Reading a nanobody interface one change at a time

The target is an endonuclease domain-containing protein from Micrococcus, and the sequence shown may be one domain of it. The binder is a nanobody, a single antibody domain that usually grips its target with three loops, CDR1, CDR2 and CDR3.

Target sequence: MRTARAVLERMRVGADSPYETFLRLALVDAGLPEPHLQARPRAEEWDCPEVDLYVAEADVALQYDGESHLTPERQAADARRDAWLLARGCPTLRVNRLDHREGYRRVIGLVRDRLEQTDGPGGP

Starting binder sequence: EVQLVESGGGLVEAGGSLRLSCVASGLTSRNYTMAWFRQVPGQEREFVSHITWRNGYTYYADSVKGRFTISRDNAKNAMYLQMNELKPDDTAVYYCAAARPLRGGETRPSSYDFWGQGTQVTVSS

The two are predicted to dock like this:
Amino acid sequence: MRTARAVLERMRVGADSPYETFLRLALVDAGLPEPHLQARPRAEEWDCPEVDLYVAEADVALQYDGESHLTPERQAADARRDAWLLARGCPTLRVNRLDHREGYRRVIGLVRDRLEQTDGPGGP
Amino acid sequence: EVQLVESGGGLVEAGGSLRLSCVASGLTSRNYTMAWFRQVPGQEREFVSHITWRNGYTYYADSVKGRFTISRDNAKNAMYLQMNELKPDDTAVYYCAAARPLRGGETRPSSYDFWGQGTQVTVSS
């Protein structure tokens, strides 16, 4: 009861899947900034794509990459979105089922590293 | 040491506008997310809006979306909140806050390390 209720009480409106909720909670529980869901990282631009999660303080998009999207059209759309954001300094980190099995340690580490790079000592 | 000073509060009629300012000192080249919160006596501070340092990403509470606009002037180390179409329910003390990049939960007050003293906004009907 506590685990299911705790997840429900921490869910946000707009989450598309339980895995996105687990990823969001993993980031928050690790002390990282709460990501925005279904976000447009450059909302002032009319053609900005929507991403699953966006960690604004790190300016990084997170996309959960399911196993079975084999169509060339879907792959091309993903590539266009990622390139559009990267051209504006917003890389996309693809998150998979292995990350889920490992408690998202890789994702947490990469987001934390990006945050600390901007707050590091002795920059030029 | 970081200090945040709010200004621009006051009394305004419903439907009117105000622009709040927050000037930060001690925020040299540091990468802080800045935010507005508001508080009605006897209630917890409520998130209003934030703007990130890296790319100026803005985010708004549903209650103010479309009416309030947050902006930032890096040259002046200042943040602004343009409040349009004000309602009596917007009456509160408005606080400027700043958070280091590693703080979690940017909409929660506990995620912000530095706070101003607040400026009163009163909206009459």

Residues are numbered sequentially along each chain as shown, not by an antibody numbering scheme. The structures here are computed models, and every effect on binding is likewise a calculated estimate that no experiment has tested.

The site considered on the target is a mixed surface. Helix residues L25 and V28 offer greasy packing, as do A39 and P41 in a loop. Acidic side chains are scattered through it: E34, E57, D59 and D119. H36 can both stack and hydrogen-bond, and a glycine-rich stretch runs from D119 to P124. As you read, ask what each binder side chain would meet on such a surface. Each variant is made from the best design so far, called the template. At the outset that is the starting binder, whose placement on the target is not modelled with confidence, so its contacts cannot be listed.

What does R103L do to binding? R103 is in CDR3, and the change swaps a long, positively charged side chain for a shorter, greasy one. It is predicted to weaken binding, so the template stays as it was. Neither version has a reliable modelled placement, so the contacts cannot say why. Losing a positive charge near an acidic surface is one possible reason.

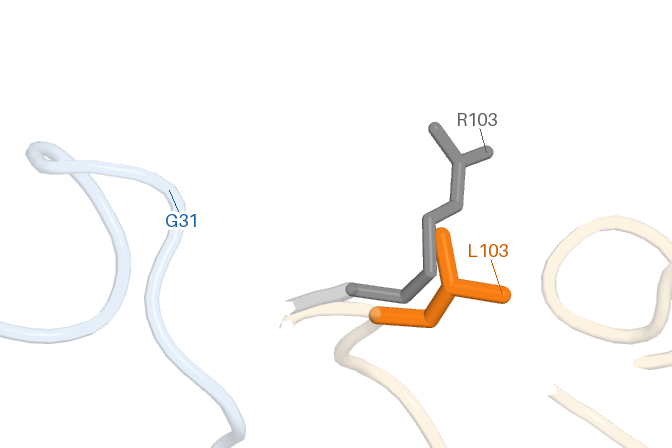
Close-up of R103L, with the old side chain in gray, the new one in orange and target residue G31 in blue. The close-ups each come from a single predicted structure, whose polar contacts are dashed; only those that persist from model to model count as bonds in the text.

True or false: the Y57S variant binds the target less tightly than the template does. Y57 is in CDR2, and serine replaces its large aromatic ring with a small polar group. True; it is predicted to bind less tightly, and the template is kept. Again no trustworthy contacts exist on either side of the change. The likely reason is the loss of a broad ring that could cover target surface.

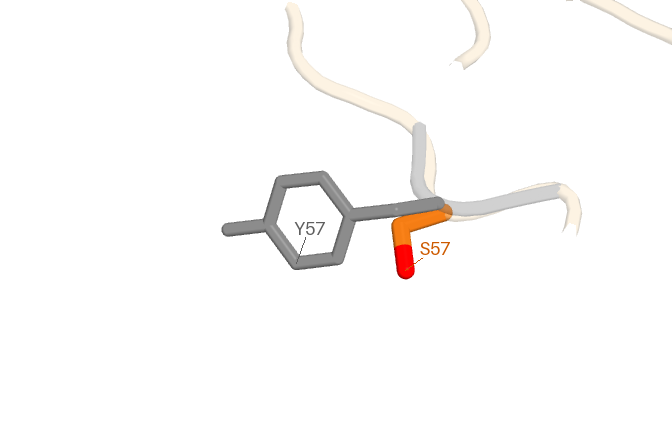
Close-up of Y57S, with the old binder laid onto the new pose and no target residue near enough to be drawn.

True or false: relative to the template, R30F+G105W would favor binding to the target. R30 lies in CDR1 and G105 in CDR3, and both changes bring in an aromatic ring. True, by prediction, and this variant becomes the template. W105 now packs against the target's L25, V28 and E34, while F30 makes no steady contact. A large aromatic side chain plausibly suits the greasy L25 and V28, though the two changes were made together and neither can be given sole credit.

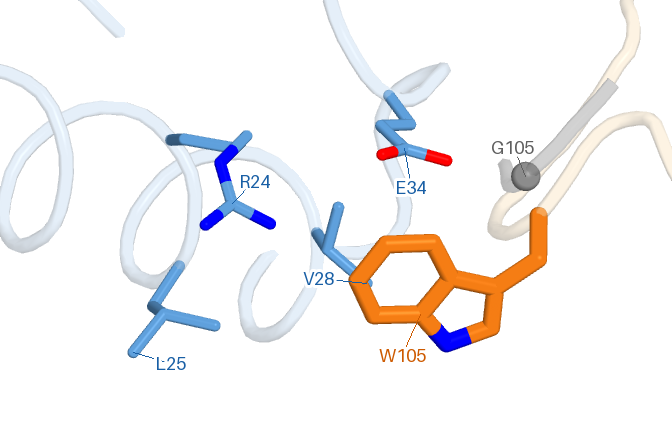
Close-up of G105W, with target residues R24, L25, V28 and E34.

Does E106Q impair binding of this binder to the target? E106, in CDR3, sits close to the target's E34, so two negative charges face each other. Glutamine is nearly the same size but neutral. No; binding is predicted to improve by a large margin, and E106Q is carried forward. Q106 packs on E34 and H36 and hydrogen-bonds to H36, while its backbone hydrogen-bonds to E34. Relief of the charge repulsion probably explains much of the gain, which comes even though R54 loses a hydrogen bond to the target's T118.

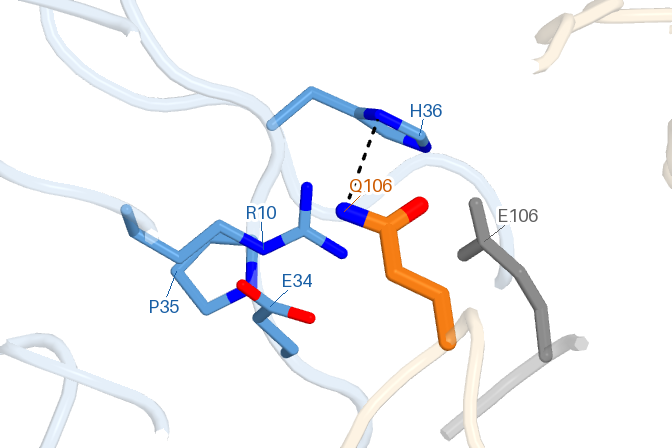
Close-up of E106Q, with target residues R10, E34, P35 and H36.

Would the G104F+T107E variant hurt the binder's grip on the target? Both positions are in CDR3. G104 has no side chain beyond a hydrogen, and its backbone hydrogen-bonds with the backbones of the target's L32 and E34. T107 makes no steady contact. Yes, the predicted loss is large, and the template stays. F104 packs on P33 and keeps the backbone bond to E34, but the one to L32 is gone, and L102 no longer packs on E57. H50 and R54 pick up new contacts elsewhere, so a contact tally alone would mislead. The bulk of phenylalanine may disturb a close backbone fit; E107 still touches nothing steadily.

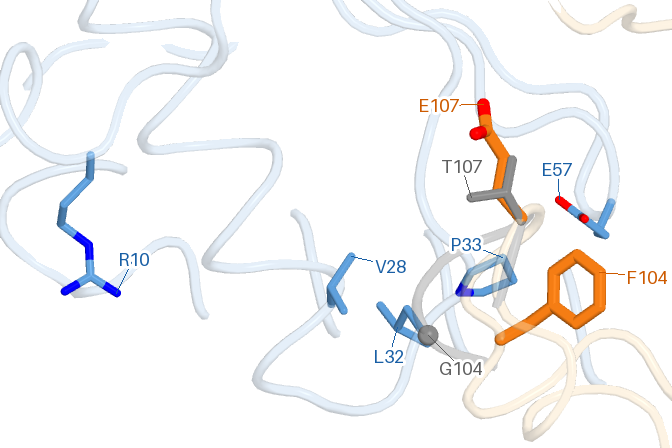
Close-up of G104F and T107E, with target residues R10, V28, L32, P33 and E57.

What does G104R+W105E do to binding? The same glycine gains a long charged side chain, and the tryptophan that packs on L25, V28 and E34 becomes a short acid. Binding is predicted to be far weaker, and the template is unchanged. The variant no longer has a confident modelled placement, so there are no new contacts to read. A negative charge in place of an aromatic ring, near greasy residues and the acidic E34, is a likely problem, but the change at 104 may be just as harmful.

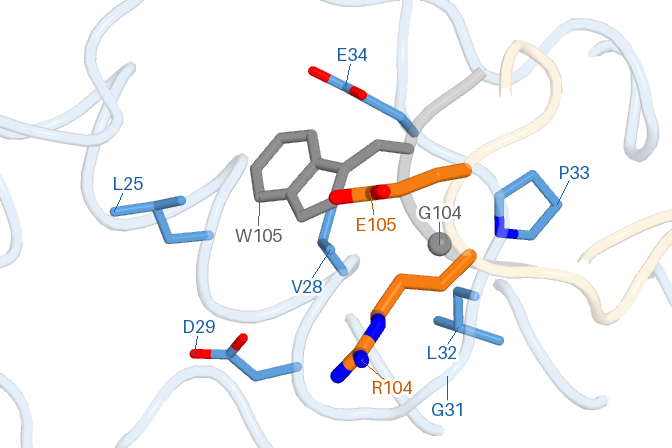
Close-up of G104R and W105E, with target residues L25, V28, D29, G31, L32, P33 and E34.

True or false: the T52V+Y57F variant binds the target less tightly than the template does. Both residues are in CDR2. T52 packs on A56 and E57, and Y57 on H36, P41, Y54 and A56. Each change removes a hydroxyl group and keeps roughly the same shape. False; it is predicted to bind more tightly, and it becomes the template. V52 keeps its two neighbors, and F57 keeps all of its own and adds A39. Less polar side chains probably suit the greasy parts of this patch, but the pair does not reveal which change matters more.

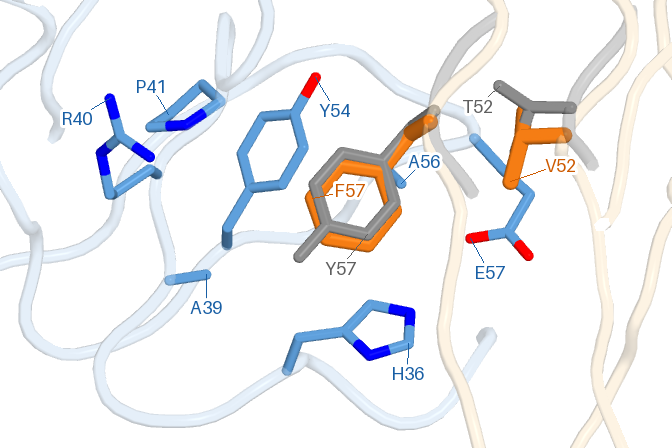
Close-up of Y57F and T52V, with target residues H36, A39, R40, P41, Y54, A56 and E57.

True or false: relative to the template, R54K would favor binding to the target. R54, in CDR2, packs on T118. Lysine is also long and positively charged. False; predicted binding is about the same, and the template stays. K54 packs on T118 just as arginine did, and the shared charge and similar reach probably account for the small effect.

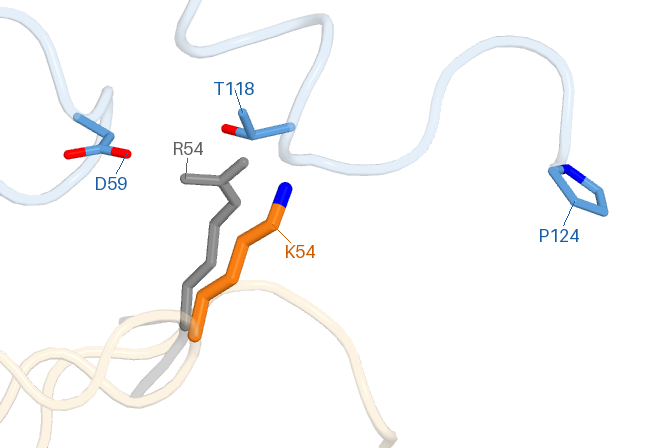
Close-up of R54K, with target residues D59, T118 and P124.

Does N31V+F57Y impair binding of this binder to the target? N31, in CDR1, packs on D119. F57 packs on H36, A39, P41, Y54 and A56, and the change puts its hydroxyl back. Yes, binding is predicted to weaken, and the template is kept. V31 leaves D119 and only grazes T118, while Y57 loses A39 and P41. The extra polar group may fit poorly beside those greasy residues, but the change at 31 could also contribute.

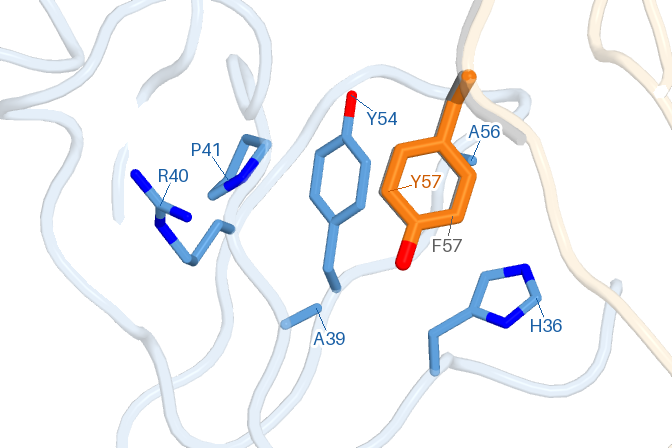
Close-up of F57Y, with target residues H36, A39, R40, P41, Y54 and A56.

Would the T33Y variant hurt the binder's grip on the target? T33, in CDR1, is small and hydrogen-bonds to E57. Tyrosine also carries a hydroxyl, but on a much larger side chain. Yes, binding is predicted to be much weaker, and the template stands. Y33 packs on E57 without the hydrogen bond. Nearby, L102 loses its packing on E57, and Q106 loses its hydrogen bonds to E34 and H36. The added bulk likely pushes CDR3 out of its good fit.

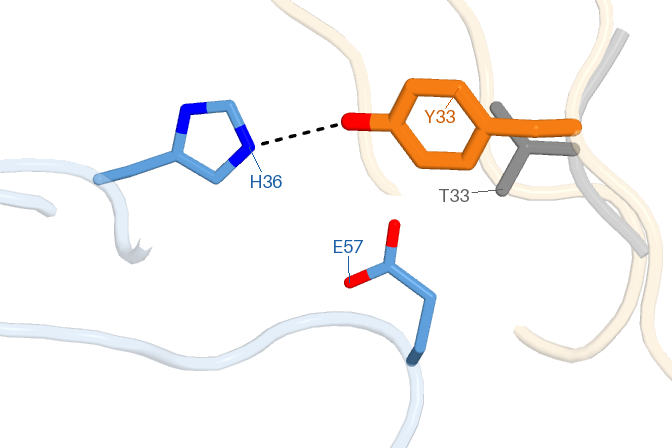
Close-up of T33Y, with target residues H36 and E57.

What does V52I do to binding? V52, in CDR2, packs on A56 and E57, and isoleucine adds just one carbon. It is predicted to weaken binding, so valine stays in the template. I52 touches the same two residues, but T33 loses its hydrogen bond to E57. Even this little extra size may be too much here.

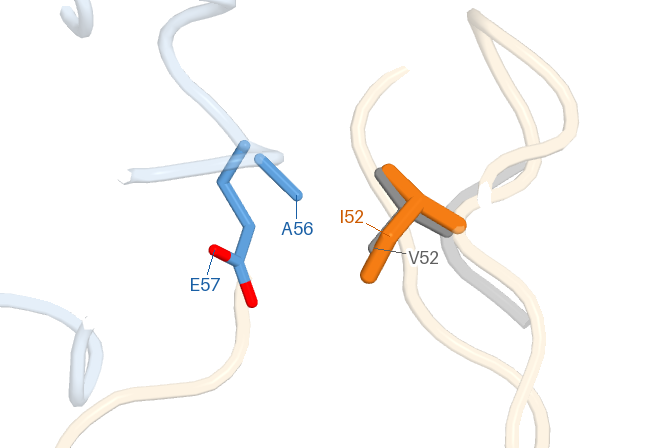
Close-up of V52I, with target residues A56 and E57.

True or false: the S29N+Y59H+R103N variant binds the target less tightly than the template does. S29, in CDR1, lightly touches D119 and G120. Y59, in CDR2, packs on H36. R103, in CDR3, makes slight contact with G31, L32 and P33. True; the predicted drop is large, and the template remains. H59 still packs on H36, N103 keeps light contact with G31 and L32, and N29 has no steady contact. Farther off, F57 loses A39 and P41, and the backbone of Q106 loses its bond to E34. These losses are in line with the predicted drop, but they cannot be traced to any one of the three changes.

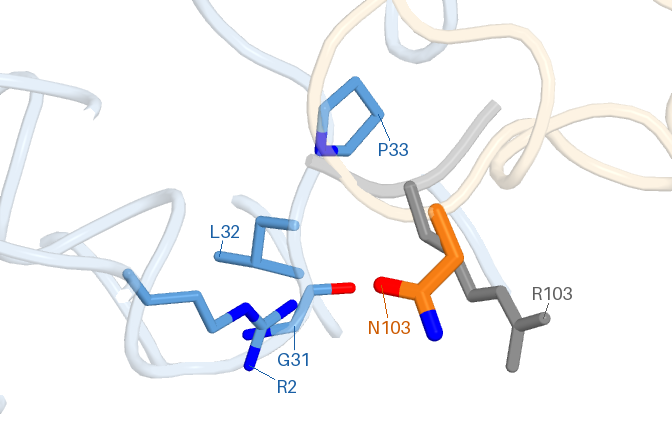
Close-up of R103N, with target residues R2, G31, L32 and P33.

True or false: relative to the template, N31L+R54K+T107E would favor binding to the target. N31 packs on D119, R54 packs on T118, and T107 has no steady contact. True, by prediction, and all three changes enter the template. The binder's modelled placement shifts. K54 now forms a salt bridge with D119 and packs on P121, L31 lightly touches P121 and G123, and E107 remains without steady contact. Y32 gains packing on E57 and L115 and a hydrogen bond to the backbone of L115. The pairing of opposite charges at K54 and D119 probably helps, but since R54K alone made little difference, the benefit seems to depend on its partners or the new placement.

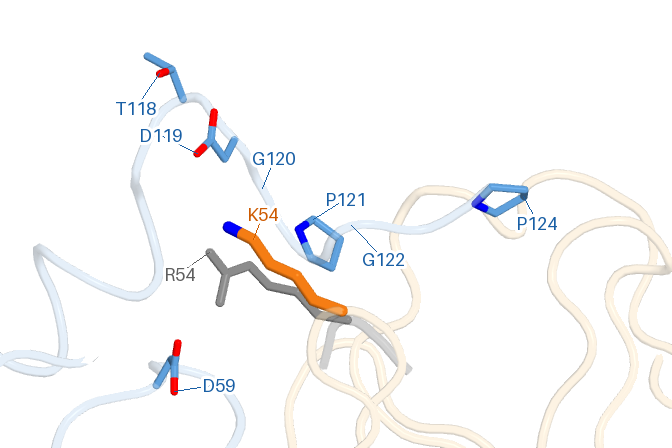
Close-up of R54K, with target residues D59, T118, D119, G120, P121, G122 and P124.

Does N55Y+P101Y impair binding of this binder to the target? N55, in CDR2, hydrogen-bonds to Y54 and to the backbone of A56. P101, in CDR3, lightly touches P33 and E57. Yes, severely by prediction, and the template is unchanged. The variant has no confident placement, so its new contacts are unknown. Tyrosine is much bulkier than asparagine and lacks its amide group, so it probably cannot replace those hydrogen bonds, though P101Y may share the blame.

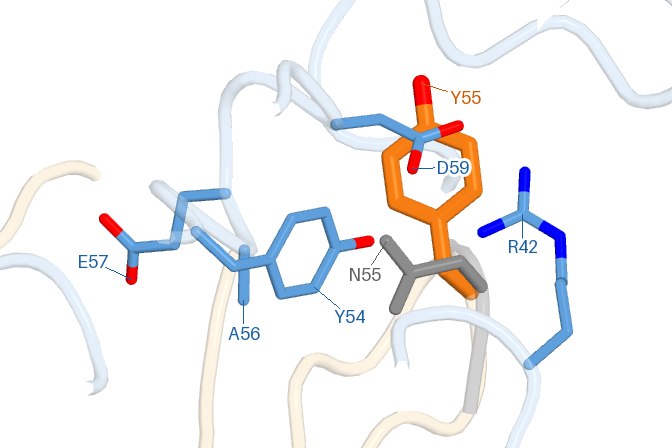
Close-up of N55Y, with the variant laid onto the earlier design's pose and target residues R42, Y54, A56, E57 and D59.

Would the Y59S+P101S variant hurt the binder's grip on the target? Y59 packs on H36, and P101 makes light contact with P33 and E57. Yes, the predicted loss of binding is large, and the template stays. S59 only brushes H36, and S101 has no steady contact. Y32 loses its hydrogen bond to the backbone of L115 and its packing on P121, which K54 also leaves. Serine is probably too small to cover H36 as tyrosine does, but the two changes cannot be separated.

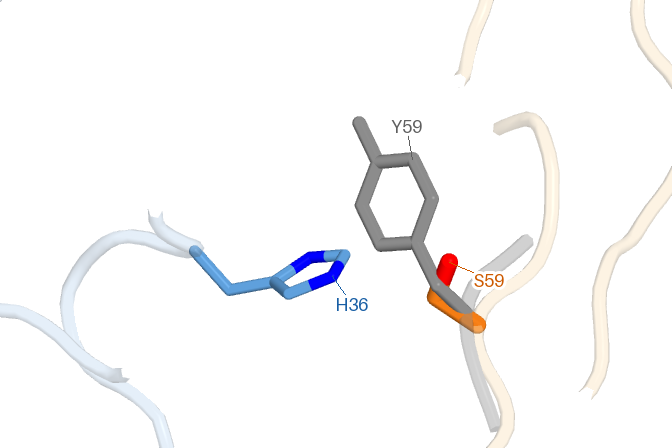
Close-up of Y59S, with target residue H36.

The best design overall is therefore the N31L+R54K+T107E variant, with the earlier accepted changes R30F, G105W, E106Q, T52V and Y57F beneath it. It is predicted to bind far better than the starting binder, and its modelled interface is confident.

Final binder sequence: EVQLVESGGGLVEAGGSLRLSCVASGLTSFLYTMAWFRQVPGQEREFVSHIVWKNGFTYYADSVKGRFTISRDNAKNAMYLQMNELKPDDTAVYYCAAARPLRGWQERPSSYDFWGQGTQVTVSS

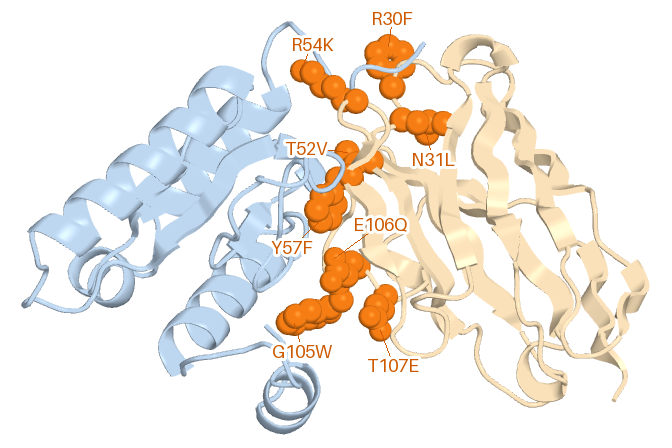
The whole final complex, with the target in pale blue, the binder in pale orange and the side chains that differ from the start shown as orange spheres.

What does this target want from a binder? The predictions favor a large aromatic at 105 to pack on L25 and V28, and a neutral, hydrogen-bonding glutamine at 106 beside E34 and H36. An acid at 106 is best avoided, and one at 105 looks risky. Glycine at 104 fits the backbone bonds to L32 and E34; both larger replacements came in losing pairs.

In CDR2, position 57 wants an aromatic ring, probably phenylalanine rather than tyrosine, over H36, A39, P41, Y54 and A56. Valine suits 52, where isoleucine is already predicted to be worse. Asparagine at 55 supplies hydrogen bonds to Y54 and A56, and tyrosine at 59 covers H36, although replacements at both were tested only alongside other changes. A positive side chain at 54 is well tolerated, and lysine can pair with D119 in the final placement.

In CDR1, a small hydrogen-bonding threonine at 33 suits E57, and tyrosine there is too much. Arginine at 103 also seems worth keeping, though its light contacts do not explain why. Above all, the predictions favor matching greasy surface with rings, keeping negative charge away from E34, and avoiding added bulk where the fit is already close.